# Mutating a nanobody against a Latilactobacillus head-tail connector protein

A methionine, with its long, flexible, sulfur-containing side chain, lies on a helix of the Latilactobacillus head-tail connector protein, close to a phenylalanine and an isoleucine and with charged residues on either side. This region was the site for a 122-residue nanobody.

Target sequence, possibly a single domain of the protein: MADERIAEILETVKMNLRIDWKDDDGLIKHKIKRSFKYFETITGATLDFDDDSAELELLLERVRYDWNNALDDFEVNFKREIFALIMTKAVEAEPNGED

Starting nanobody: QVQLVESGGGLVQPGGSLRLSCAASGFTESPNIMGWYRQAPGKQRELVARFASDGLTDYADSVKGRFTISGDNAKNTVYLQMNSLKPEDTAVYYCNALRINLGRHPKVYTYWGQGTQVTVSS

A model of the two together, with the target as the first chain:
């Protein structure tokens, strides 16, 4: 993921969480990167996270849950959306069954 | 030990129908997504249809309106009803299952059946 795109997503996350300070930018970027890896792992695909995409919406929600110390609840609350993403994006990626 | 067993393949005339079955056994936890892929001679394996345990379905564009995937949770079985078959549907059809372990360290386990031949020819 390009640094410019991470910076754009950081600003969106801060806006959604009503964060107007910079001291936590490093922490928030780390949470963003972990969520990129999470979605690429469960889909087995390289995801674009384009504006208005399902993967970006889910990433923003996962980061919000992570920020609020509620990450264990993300999977439960978004299970349907996560499975829909996997079904959609795994068609576009190689479906090889590597463990 | 995990097994996926396909059945229902065969030879059929254009316009005909076939129903494929895939029975899953040996899973400690039921798979989250089951589906069908196909591979014709000289081509890459491609998705046909998938069925998630919560009822979501997905189809390749080339089969929409003709093929229907469904599941029977009591039998751990997924079915592919293939109607209006065309010669282009000739392929080996493989059952696929994904067991997805979400959480802090997500893992995806992938399983394949042996395949069943479908031949559409006059």
């Amino acid at each position: 993921m390009a640094d410019e795109r991470i910076a754009e997503i950081l600003e969106t996350v801060k806006m959604n969480l009503r964060i107007d300070w910079k001291d936590d930018d490093g922490l928030i970027k780390h949470k963003i990167k972990r969520s990129f890896k999470y979605f690429e792992t469960i889909t087995g695909a390289t995801l674009d996270f384009d504006d208005d995409s399902a993967e970006l919406e889910l990433l923003l929600e996962r980061v919000r849950y992570d920020w609020n110390n509620a990450l264990d609840d993300f999977e439960v609350n978004f299970k349907r959306e996560i499975f829909a993403l996997i079904m959609t994006k795994a068609v576009e990626a190689e479906p090889n069954g590597e463990d | 030990q995990v097994q996926l067993v396909e059945s229902g393949g065969g030879l059929v005339q254009p316009g005909g129908s076939l129903r494929l079955s895939c029975a899953a056994s040996g899973f400690t936890e039921s798979p989250n997504i089951m589906g069908w892929y196909r591979q014709a001679p000289g081509k890459q394996r491609e998705l046909v249809a998938r069925f998630a345990s919560d009822g979501l379905t997905d189809y390749a564009d080339s089969v929409k309106g003709r093929f229907t995937i469904s599941g029977d949770n009591a039998k751990n079985t997924v079915y592919l009803q293939m109607n209006s078959l065309k010669p282009e549907d000739t392929a080996v059809y493989y059952c696929n299952a994904l067991r997805i372990n979400l959480g802090r360290h997500p893992k995806v386990y992938t399983y394949w059946g042996q395949g069943t031949q479908v031949t559409v020819s006059s």

All structures and effects described here were computed, not measured. Each design was made from the reference, the best sequence so far, and compared with it. Mutations are always in the nanobody, whose numbering is sequential rather than following an antibody scheme.

## Design 1: F51V/P106N

F51V/P106N was predicted to be deleterious. It shrank an aromatic residue in CDR2 and replaced a rigid CDR3 proline with a polar amide. Neither this design nor the starting nanobody could be placed reliably on the target, so no contact explained the difference. Both mutations were dropped.

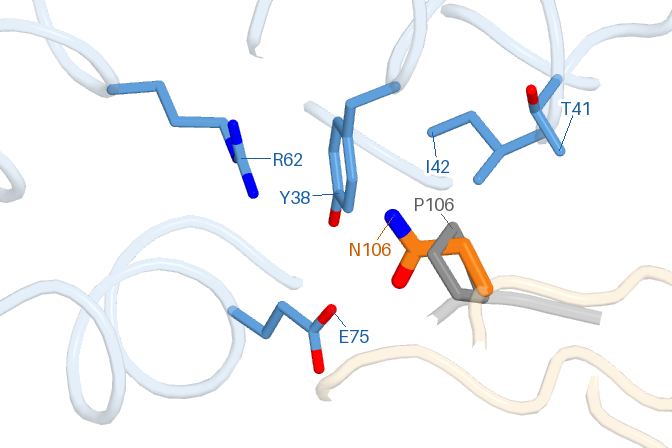
P106N near target Y38, T41, I42, R62 and E75, with the old side chain in gray, the new one in orange and target residues in blue. Throughout, dashed lines are the polar contacts of just the one model drawn; the text goes by what most predictions agree on, which may be fewer bonds.

## Design 2: S30G

S30G was predicted to be neutral. Removing this small CDR1 side chain left the binding mode as uncertain as before, and the starting sequence remained the reference.

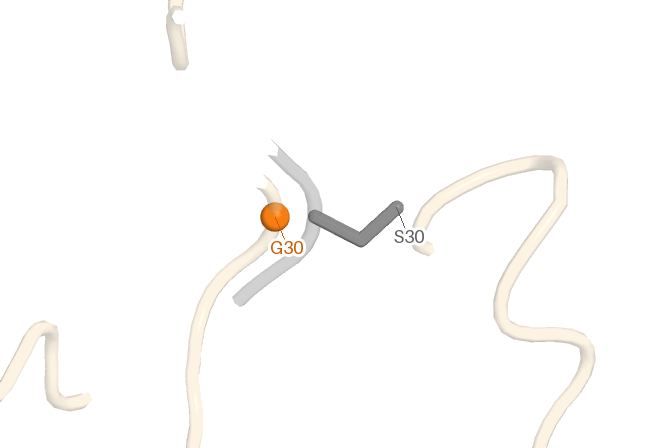
S30G, with no target residue close enough to be drawn.

## Design 3: L56Q

With L56Q, predicted affinity increased, and a well-defined complex emerged. The new CDR2 glutamine hydrogen-bonded to the backbone of target R80 and lay against R80 and A84. Glutamine can pack through its methylene groups while offering an amide at its tip, and this polar anchor, which leucine lacks, probably helped to locate the loop. The design became the reference.

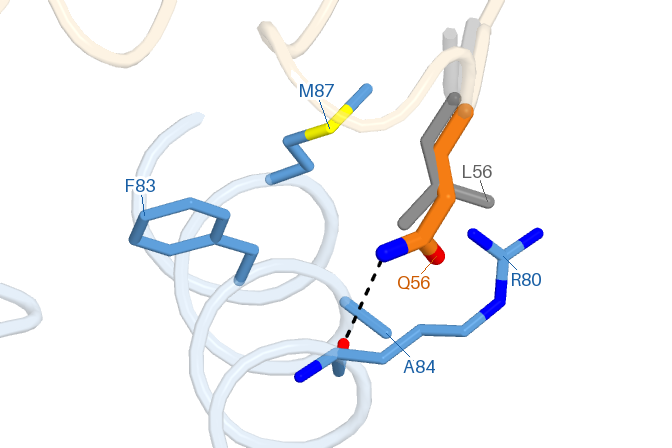
L56Q beside target R80, F83, A84 and M87.

## Design 4: L102Q

L102Q brought a large predicted loss. In the reference, this CDR3 leucine rested against target E75 and I82; with glutamine, the nanobody had no dependable placement. The substitution that had helped at position 56 thus did not transfer, presumably because the surface around target I82 called for a nonpolar partner.

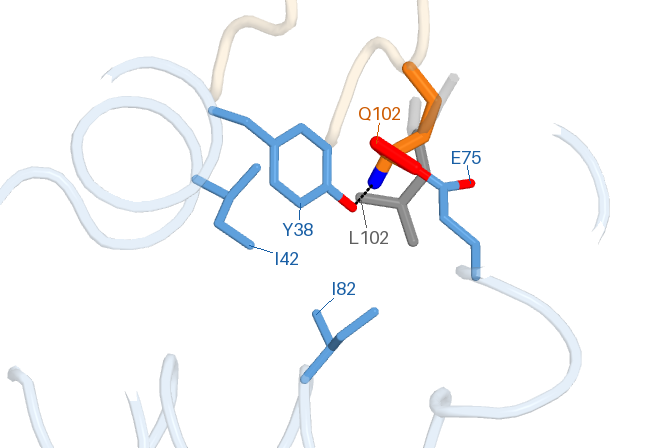
L102Q among target Y38, I42, E75 and I82.

## Design 5: I33Y/A52V

The I33Y/A52V design was expected to be a much weaker binder. I33 in CDR1 had packed against target I86 and M87, and A52 in CDR2 against the same methionine. Enlarging both left the complex ill-defined. Crowding around M87 was a plausible cause, although the two effects could not be separated.

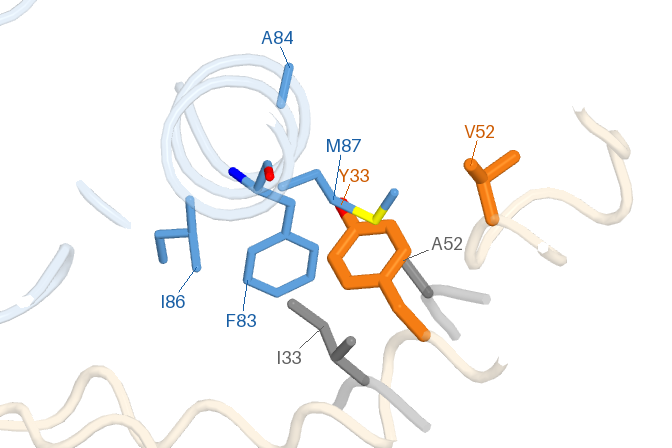
I33Y/A52V facing target F83, A84, I86 and M87.

## Design 6: S53N

S53N left predicted affinity essentially unchanged. The CDR2 serine only grazed target F83, and asparagine did the same, as might be expected at the edge of an interface. The mutation was not retained.

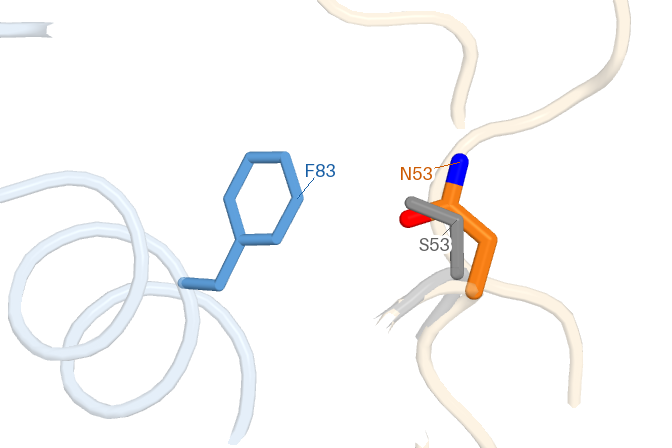
S53N next to target F83.

## Design 7: I33K

I33K was predicted to be strongly deleterious. The isoleucine's contacts with target I86 and M87 gave way to an uncertain binding mode. Lysine would have brought a charge to a nonpolar patch, which is costly without a compensating partner. Together with design 5, this suggested a need for a compact hydrophobic side chain here.

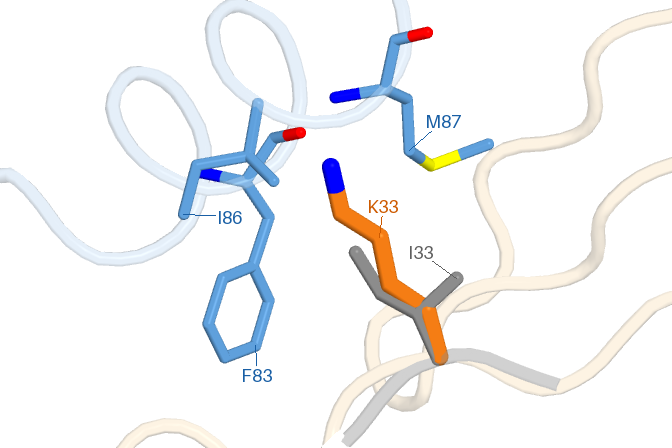
I33K, laid onto the reference pose, near target F83, I86 and M87.

## Design 8: A52L/S53F

Predicted affinity decreased with A52L/S53F. In the reference, A52 met target M87 and S53 brushed F83, but with bulky residues at both CDR2 positions the model settled on no clear arrangement. Extra hydrophobic surface helps only where it fits, and there may have been too little room for one or both.

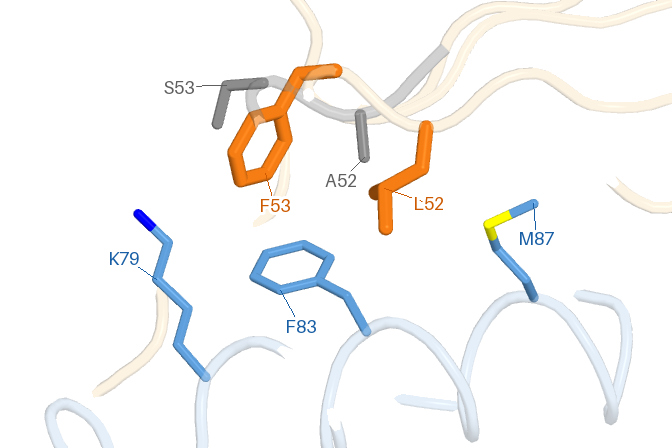
A52L/S53F near target K79, F83 and M87.

## Design 9: A52S/D58N

A52S/D58N gave neither a predicted gain nor a loss. Serine, nearly as small as alanine, preserved the contact with target M87. Also in CDR2, D58 had only skimmed target M87 and V91, whereas asparagine packed against M87 and hydrogen-bonded to its backbone. These closer contacts brought no net benefit to the pair, and the reference stayed unchanged.

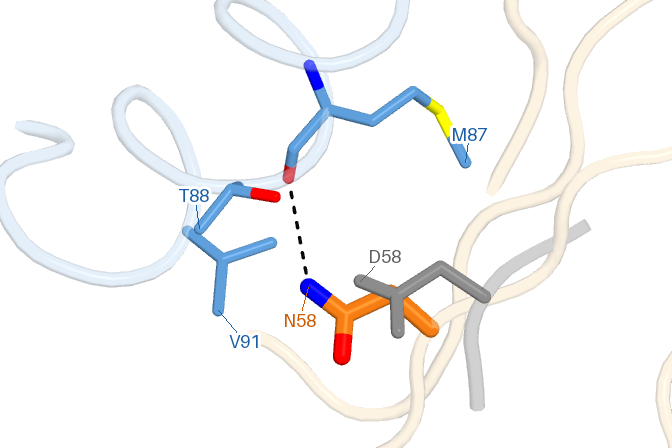
D58N beside target M87, T88 and V91.

## Design 10: L102R

L102R caused a steep fall in predicted affinity. Although arginine could in principle have paired with target E75, no credible complex replaced the one in which leucine touched E75 and I82. As with glutamine, the likely problem was a polar group where nonpolar packing was needed.

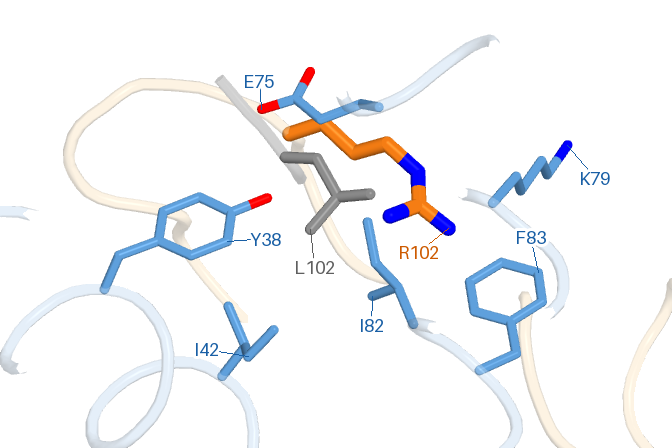
L102R, laid onto the reference pose, among target Y38, I42, E75, K79, I82 and F83.

## Design 11: D54R/L102R

D54R/L102R also produced a large predicted loss, and the binding mode was again unresolved. D54 in CDR2 had held target R80 through a salt bridge and a backbone hydrogen bond, so arginine would have set like charges side by side. However, L102R was already very damaging alone, and the cost of D54R remained unknown.

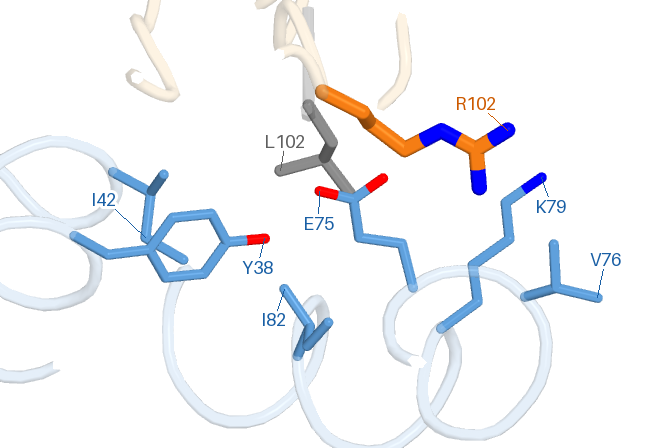
L102R in the double mutant, laid onto the reference pose, near target Y38, I42, E75, V76, K79 and I82.

## Design 12: Q56V

The Q56V design was expected to be a weaker binder. Glutamine had reached target R80 and A84, but the valine variant could not be positioned with confidence. Short and nonpolar, valine had no means of replacing the hydrogen bond to the R80 backbone, which probably contributed to the loss.

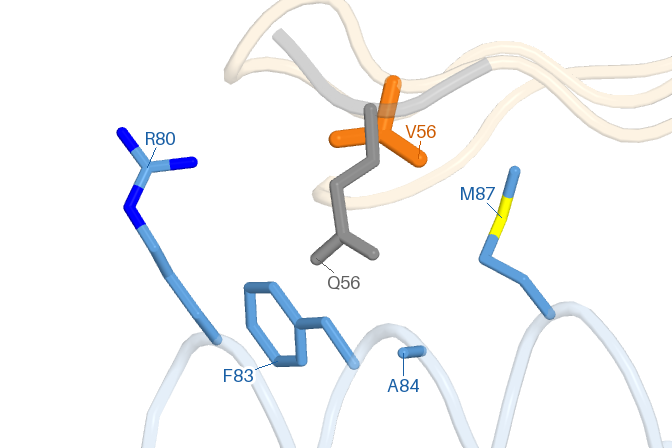
Q56V near target R80, F83, A84 and M87.

## Design 13: L98F/G103Y

L98F/G103Y was predicted to be deleterious. With these two aromatic residues in CDR3, the nanobody shifted on the target. Position 98 traded a slight contact with target I86 for packing against A93. G103 had made a backbone hydrogen bond to target E75, whereas tyrosine merely grazed Y38 and E75. Nanobody L102 gained a backbone hydrogen bond to target Y38, but this apparently did not offset the rearrangement. Neither mutation was kept.

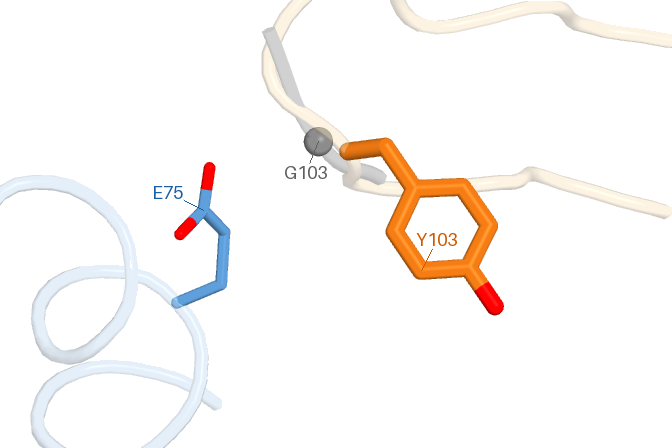
G103Y beside target E75.

## Design 14: Q56Y

With Q56Y, predicted affinity decreased sharply. The contacts with target R80 and A84 were replaced by no reliable pose. Tyrosine can donate a hydrogen bond, but from the far end of a rigid ring, so glutamine's advantage seemed to depend on shape and reach as well as polarity.

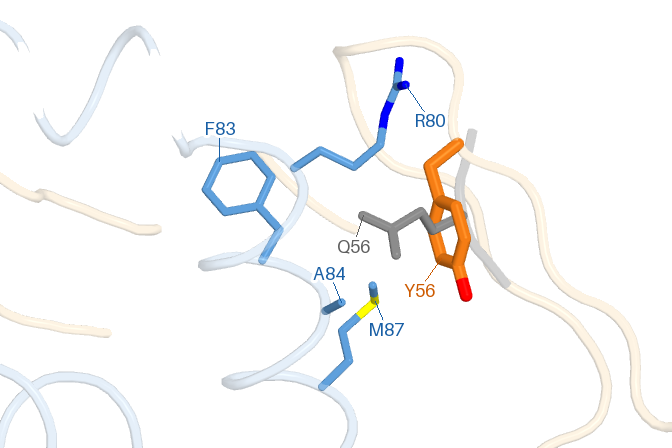
Q56Y near target R80, F83, A84 and M87.

## Design 15: N32D/L98K

N32D/L98K gave a predicted gain. In CDR1, aspartate lay against target F83 just as asparagine had. In CDR3, lysine exchanged leucine's marginal contact with target I86 for a salt bridge to E92. Other nanobody residues joined it on this loop glutamate: framework Y37 packed against it and formed a hydrogen bond, and R50 in CDR2 formed a salt bridge. The new contacts pointed toward L98K, but neither mutation was tested alone. Both entered the reference.

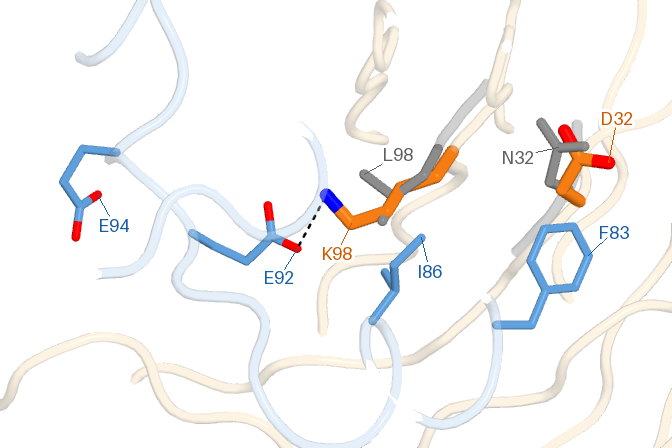
N32D/L98K with target F83, I86, E92 and E94.

## Design 16: Q56L

Reverting to leucine with Q56L led to a predicted loss. Leucine still touched target A84 but lost the packing and hydrogen bond with R80. Nanobody D54 also lost its backbone hydrogen bond to R80, and R50 its hydrogen bonds to the backbone of target I86 and A90. Glutamine therefore appeared to seat CDR2 as a whole, and it was retained.

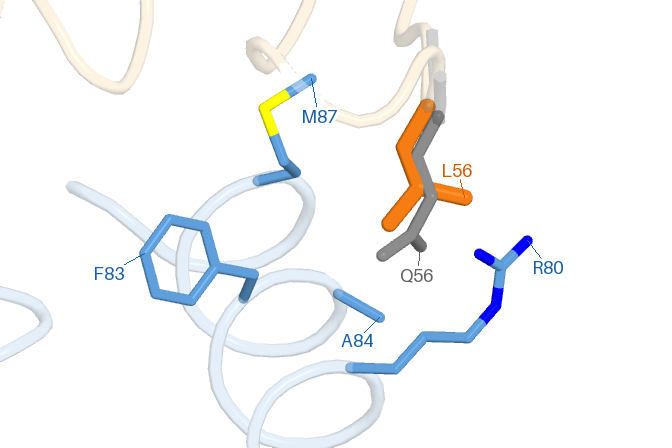
Q56L near target R80, F83, A84 and M87.

## Design 17: P106E

P106E was predicted to be beneficial. Glutamate kept the proline's packing against target Y38, T41 and I42 and added a salt bridge to R34. Nearby in CDR3, L102 gained a backbone hydrogen bond to target Y38 and contact with I42, while R104 gained a backbone hydrogen bond to R34. Elsewhere, framework R45 lost contact with target P95, and R50 lost its hydrogen bond to the I86 backbone.

Charge pairing probably helped outweigh these losses. The uncharged asparagine of design 1 could not have made that salt bridge, although it was accompanied by F51V in a different background. P106E was carried forward.

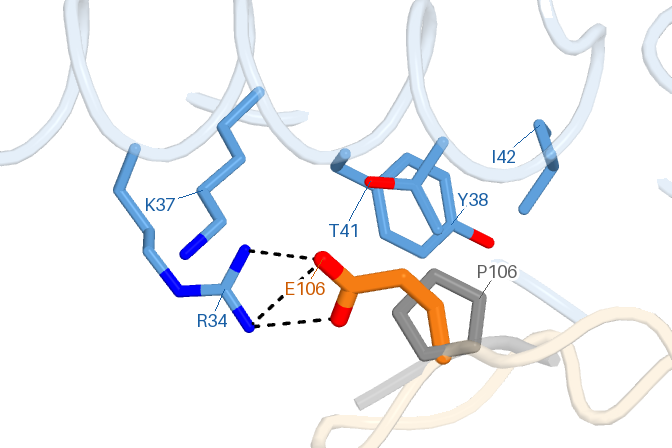
P106E among target R34, K37, Y38, T41 and I42.

## Design 18: D58V

The D58V design was expected to be a stronger binder. Aspartate had made only glancing contact with target M87, whereas valine packed against it. Asparagine had also done so in design 9, alongside A52S and without a net gain, which suggested that valine's nonpolar character mattered beyond simply removing the charge. D58V was kept.

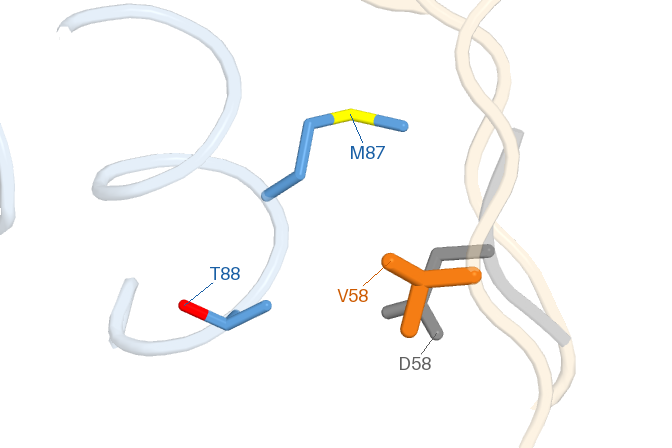
D58V beside target M87 and T88.

## The resulting nanobody

The best design overall was N32D/L56Q/D58V/L98K/P106E. It had a confidently modelled interface and was expected to be a much stronger binder than the starting nanobody.

Final sequence: QVQLVESGGGLVQPGGSLRLSCAASGFTESPDIMGWYRQAPGKQRELVARFASDGQTVYADSVKGRFTISGDNAKNTVYLQMNSLKPEDTAVYYCNAKRINLGRHEKVYTYWGQGTQVTVSS

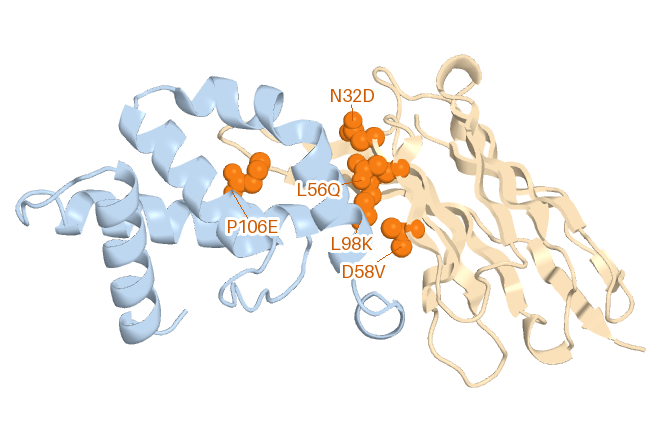
The final complex, with the target in pale blue, the nanobody in pale orange and the side chains that differ from the start as orange spheres.

## What the target wants from a binder

The predictions favored compact nonpolar side chains against the target's hydrophobic residues. Nanobody I33, A52 and V58 surrounded target M87, with I33 and I100 covering I86. Leucine at position 102 packed against target I42, E75, I82 and F83.

Around this core, the models favored well-placed polar groups. Glutamine at position 56 bonded to the backbone of target R80, while D54 paired with its charge. An acid at position 106 met target R34, and R104 paired with target D72. Lysine at 98, introduced together with N32D, joined R50, Y37 and W112 around target E92. Several of these residues, including R50, I100 and R104, were never varied, so their roles rested on modelled contacts alone.

The predictions argued against glutamine or arginine at position 102, lysine at 33, and leucine, valine or tyrosine at 56. Added bulk at 33 and 52, at 52 and 53, or at 98 and 103 was also disfavored, though only tested in pairs. Overall, they favored a close nonpolar fit over the target's hydrophobic patch, with complementary charges at its rim.